# Fitting a minibinder to a type I restriction-modification specificity protein

A protein surface that mixes oily and charged side chains poses a chemical problem. Covering its nonpolar groups releases ordered water, but covering its polar groups takes away water that they need, unless the binder supplies a substitute. The site considered here is such a surface, a largely helical stretch in which aliphatic and aromatic residues lie among arginines. It is near the C-terminal end of the target, a type I restriction-modification DNA specificity domain-containing protein from Actinomycetes.

Target sequence: MRTVGSIMELKRRSVRVEPDAVYREIGLRSFGRGVFHKPSVTGQSLGTKKIFAIEAGDLLFSSVFAWEGAVARAAEAEQGRVGSHRFMTYVLDDAVADADYLRFFFLSVSGLEVLRRCSPGGAGRNKTLGIKSFHAAQIPLPPLPEQQRIARMLLTAEQISQRFGSEYEQRAEACRVSLLNAAFTGKL

Starting binder, a helical miniprotein of 68 residues: MSSSDSEDDIEIVALMLEFIAQLLKISNNPDIKSIAKKLKKFLKNGKFDDAKEAFKKFIKIVLKILKI

All structures, and all judgments of whether a mutation helps, harms or preserves binding, come from computation rather than measurement. Each mutant is made from the working design, the best so far, and compared with it. At the outset this is the starting binder, which the modelling cannot place reliably on the target.

## 1. S27T

The mutation S27T, in a binder loop, reduces predicted binding. Threonine keeps the hydroxyl of serine and adds a methyl group, which restricts the backbone. Neither version has a reliable placement, so contacts cannot explain the loss. The starting binder remains the working design.

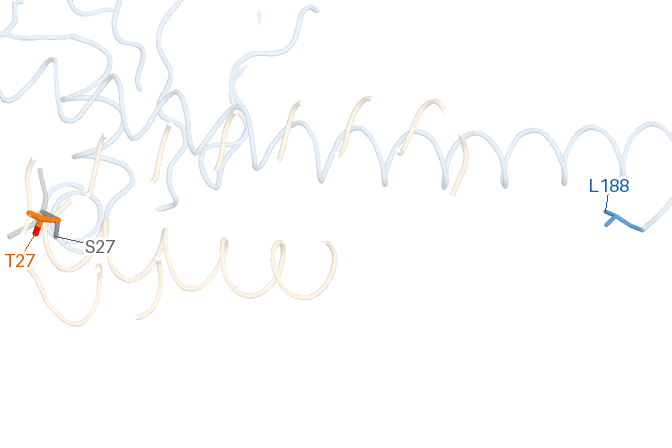
S27T near target L188, with the old side chain in gray, the new one in orange and the target in blue. Throughout, dashed lines are the polar contacts of just the one model drawn; a bond that most other predictions lack is treated as absent in the text.

## 2. F19W

With F19W in the binder's first helix, the modelled interaction gets weaker. Tryptophan is aromatic like phenylalanine, but it is larger and carries a polar NH. The binding mode stays uncertain, so neither property can be singled out as the cause. F19 is kept.

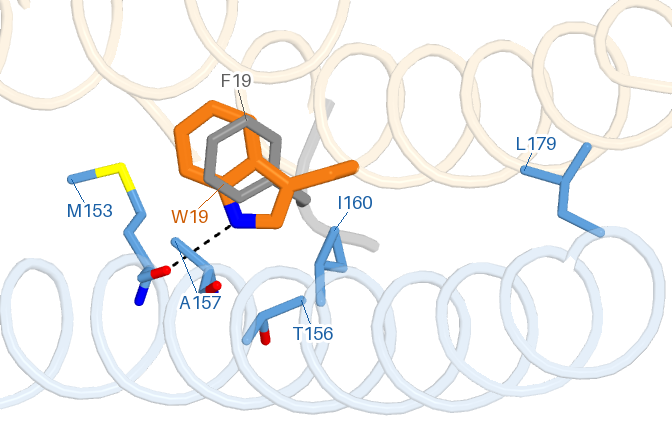
F19W beside target M153, T156, A157, I160 and L179.

## 3. L23D

L23D, also in the first helix, is predicted to weaken binding. Aspartate is costly to bury and favors helices less than leucine does. Either could matter, but there is no trustworthy arrangement of the chains to check. The mutation is dropped.

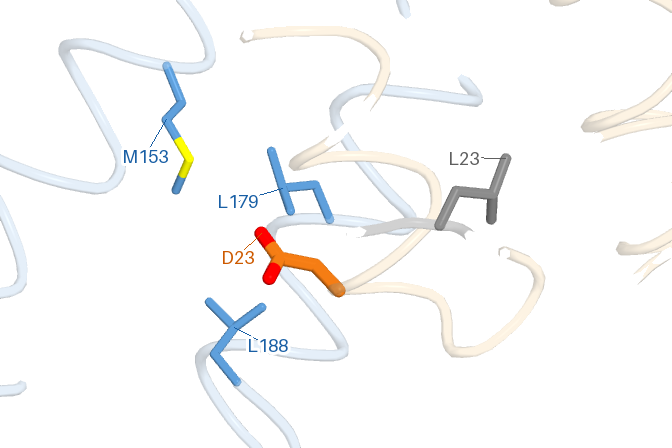
L23D near target M153, L179 and L188, with the old binder overlaid on the new pose.

## 4. E18D

Predicted binding is essentially unchanged by E18D. This first-helix mutation shortens the side chain by a methylene and preserves its negative charge. Both versions dock uncertainly, so the tie says little about what the position needs. E18 stays.

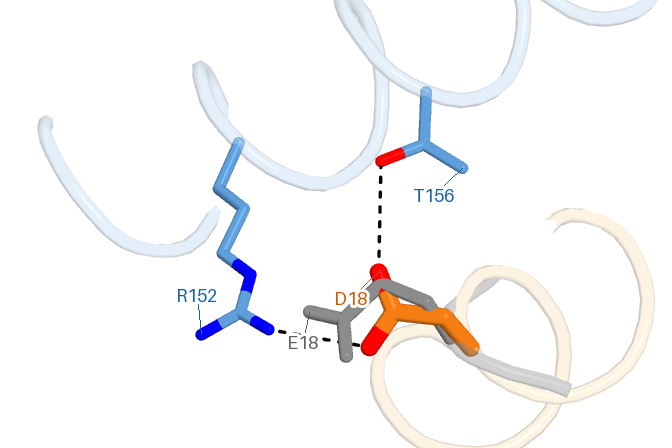
E18D near target R152 and T156.

## 5. E18N

E18N reduces predicted binding. Asparagine is about as long as aspartate but is neutral, and it is a poor helix former. With the placement still unresolved, the result cannot be traced to a contact or read as a requirement for charge. The working design stays as it is.

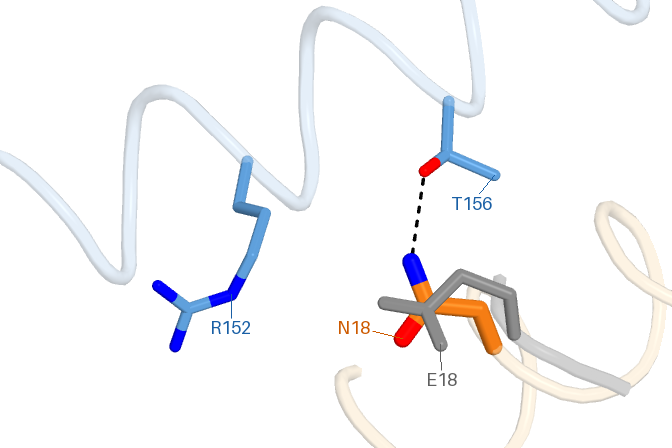
E18N alongside target R152 and T156.

## 6. K52R

The modelled interaction gets weaker with K52R, in the binder's third helix. The positive charge remains, now spread over a broad, flat guanidinium group. Neither binder settles convincingly on the target, leaving the reason open. K52 is retained.

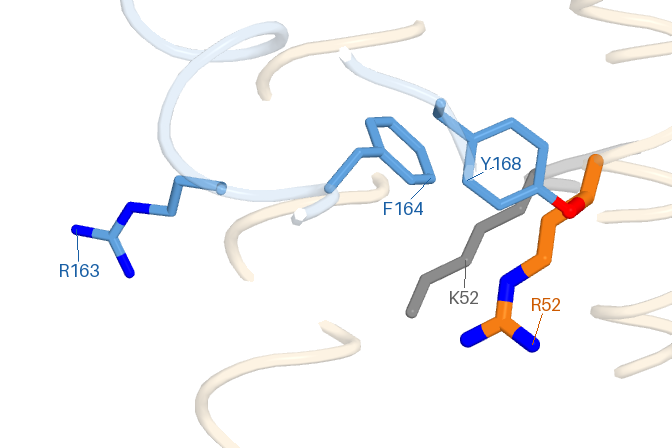
K52R near target R163, F164 and Y168.

## 7. K56L

K56L, one turn further along the third helix, is predicted to strengthen binding greatly. The binder with lysine has no dependable placement, whereas this mutant adopts a well-defined one. L56 nestles against target F164, Y168, R171, A172 and C175.

These neighbors suggest why. The aromatic rings, alanine and cysteine form a mostly nonpolar patch, and even arginine offers a hydrocarbon stem. A lysine here would probably have to shed water and bring its charge close to that of R171. Leucine can cover the patch without either cost. K56L becomes the working design.

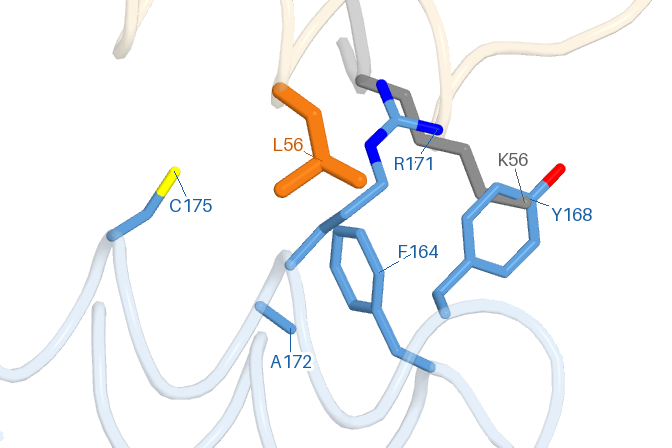
K56L among target F164, Y168, R171, A172 and C175.

## 8. F19L

F19L sharply reduces predicted binding. In the working design, binder F19 lies against target M153, A157, I160 and L179, a nonpolar cluster. With leucine, the complex loses its defined arrangement.

Leucine is hydrophobic too, but it probably cannot fill the space occupied by a flat ring. The larger tryptophan also fared worse, although in the uncertainly placed starting binder. Together, the results suggest a need for a particular size and shape. F19 stays.

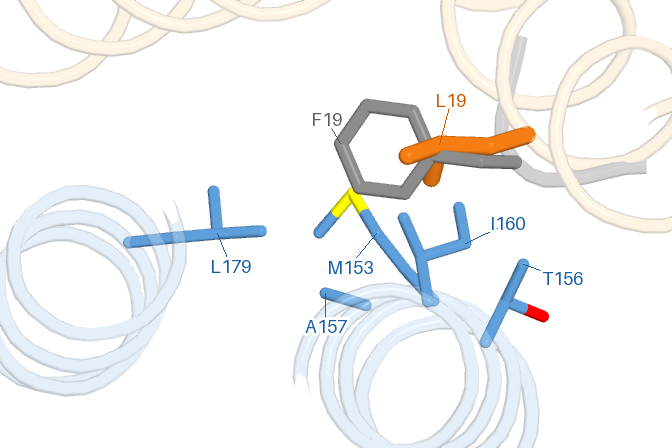
F19L facing target M153, T156, A157, I160 and L179.

## 9. L56A

With L56A, the modelled interaction gets much weaker. Binder L56 reaches target F164, Y168, R171, A172 and C175, but the alanine mutant can no longer be positioned reliably.

Alanine, like leucine, is uncharged and favors helices. If removing lysine were the whole benefit of K56L, alanine should serve well. Its poor showing implies that the patch also needs nonpolar bulk to cover it. L56 is kept.

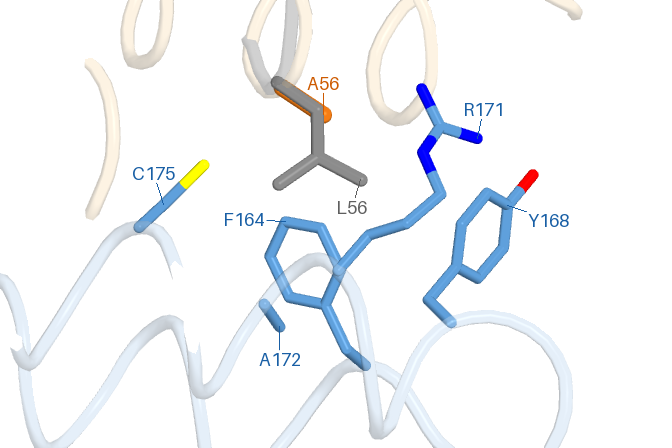
L56A near target F164, Y168, R171, A172 and C175, with the mutant overlaid on the earlier design's pose.

## 10. I26M

I26M, at the end of the binder's first helix, leaves predicted binding about the same. Isoleucine touches target R149 and M153, while methionine keeps only the contact with M153. The hydrogen bond from binder S27 to the backbone of target L188 also disappears. These losses appear to cost little, as might be expected at the edge of an interface. With no gain, I26 remains.

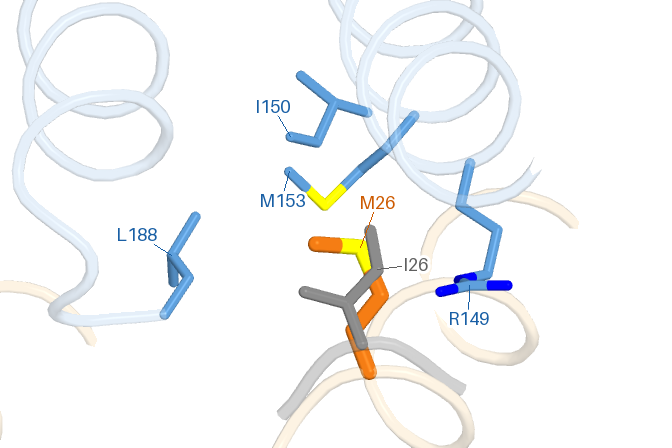
I26M near target R149, I150, M153 and L188.

## 11. F55I

F55I, in the third helix, is predicted to weaken binding substantially. Binder F55 rests against target I160, whereas isoleucine contacts F164 instead. Elsewhere, binder E18 loses its salt bridge with target R152, S27 loses its hydrogen bond to L188, and binder K60 comes close to the like-charged target R171.

The spread of these changes suggests that the smaller, branched side chain alters how the helices sit on the target. No single contact can be blamed on this evidence. The mutation is discarded.

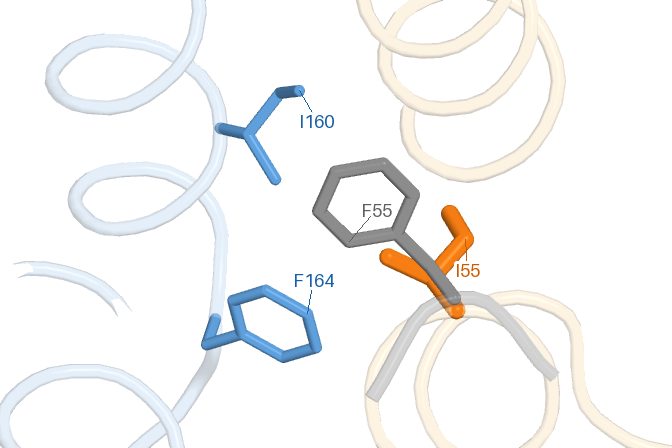
F55I beside target I160 and F164.

## 12. S27A

Predicted binding holds roughly steady with S27A. Alanine lacks the hydroxyl that binder S27 uses to hydrogen-bond to the backbone of target L188, and it only grazes that residue. However, the backbone of binder N28 now forms a hydrogen bond with the backbone of L188, which may compensate. The hydroxyl thus seems dispensable, but removing it brings no advantage, and S27 stays.

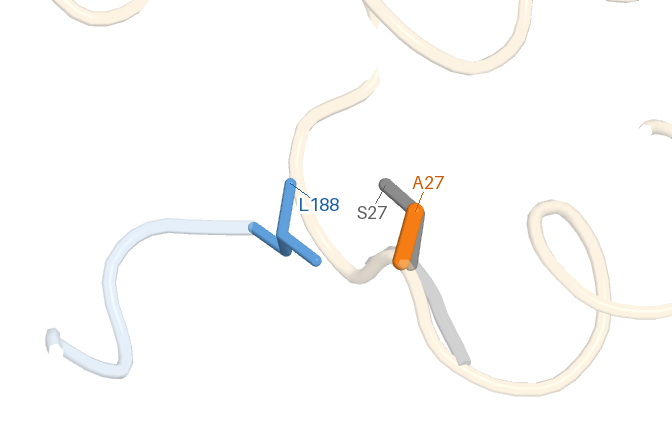
S27A next to target L188.

## 13. I12K

I12K, early in the first helix, makes the modelled interaction far weaker. Binder I12 fits against target I160, R163 and F164. With lysine, no reliable placement remains.

The chemistry is roughly that of K56L in reverse. A charged amine is introduced beside nonpolar residues and an arginine, so both loss of water and charge repulsion are plausible penalties. I12 is retained.

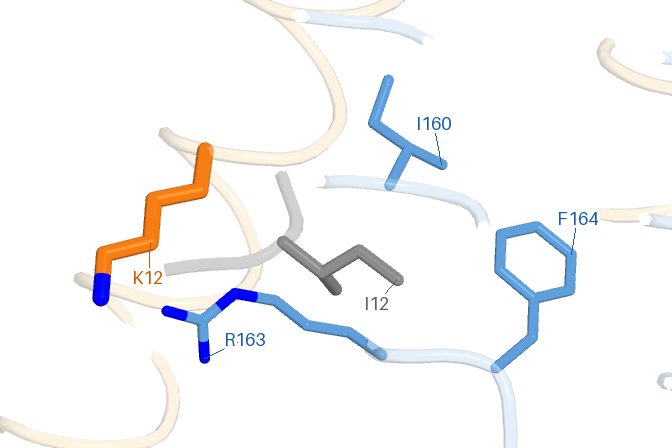
I12K near target I160, R163 and F164, with the mutant overlaid on the earlier design's pose.

## 14. E18Q

E18Q improves predicted binding. Binder E18 forms a salt bridge with target R152 and leans against T156. Glutamine gives up the salt bridge, keeps the contact with T156 and adds a hydrogen bond to it.

An exposed salt bridge often contributes little because water competes for both charges. A neutral amide is easier to take out of water and can donate as well as accept hydrogen bonds. Yet asparagine, also an amide, did not help, so the longer reach of glutamine may matter. That comparison is tentative, because E18N was made before K56L. E18Q joins K56L in the working design.

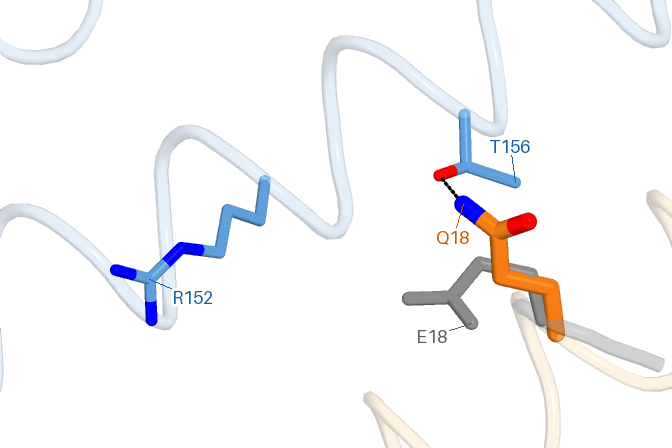
E18Q with target R152 and T156.

## 15. L66Y

L66Y, near the end of the third helix, is predicted to weaken binding. Tyrosine contacts target K187 and L188 just as leucine does, but the hydrogen bond from binder S27 to L188 is lost. That loss is an incomplete explanation, since I26M and S27A both tolerate it. The larger ring may simply fit less well against the end of the target chain. L66 stays.

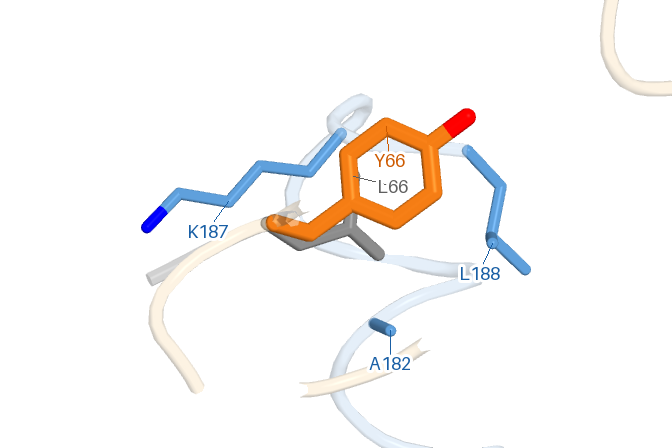
L66Y near target A182, K187 and L188.

## 16. L63V

With L63V in the third helix, predicted binding is practically unchanged. Binder L63 sits against target S178, which the shorter valine scarcely reaches. Covering a small polar residue probably yields little hydrophobic benefit, so little is lost by retreating from it. The mutation is not carried forward.

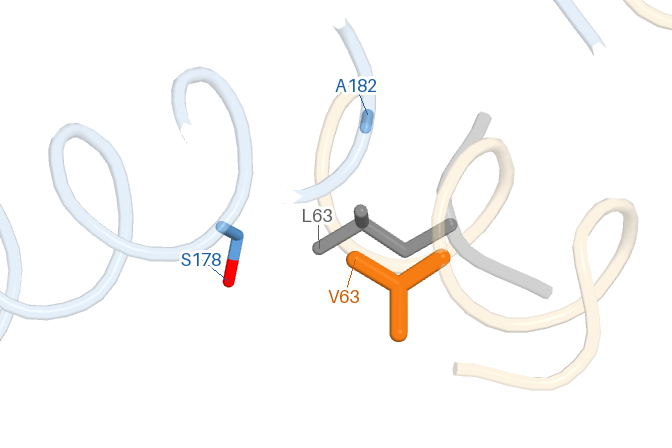
L63V near target S178 and A182.

## The resulting design

The best design is E18Q+K56L. Its predicted binding is far stronger than that of the starting binder, and its interface is modelled with confidence.

Final sequence: MSSSDSEDDIEIVALMLQFIAQLLKISNNPDIKSIAKKLKKFLKNGKFDDAKEAFLKFIKIVLKILKI

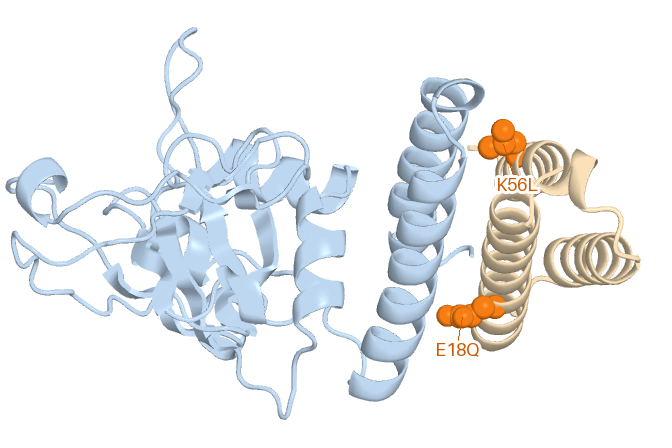
The final complex, with the target in pale blue, the binder in pale orange and the side chains changed by E18Q+K56L as orange spheres.

## What this target wants from a binder

The predictions favor a well-fitted nonpolar face built from the binder's first and third helices. Position 56 needs a sizeable hydrophobic side chain, such as leucine, for the patch around target F164, Y168 and C175. Position 12 suits isoleucine against target I160 and F164. Positions 19 and 55 favor phenylalanine, with F19 on the cluster around target M153 and L179, and F55 on I160 and, in the final model, F164. Binder L15, M16, L23 and I59 extend this face, though their individual contributions are not established.

Along the border, the predictions favor glutamine at position 18, hydrogen-bonded to target T156, over a salt bridge to R152. Binder E11 and E53 do pair with target R163 and R171, but these positions were not varied. Positions 26, 27 and 63 tolerate the modest changes to methionine, alanine and valine, respectively, while position 66 prefers leucine to tyrosine.

The changes to avoid, according to these models, are lysine at position 12 or 56, trimming L56 to alanine, and replacing F19 or F55 with a smaller aliphatic residue.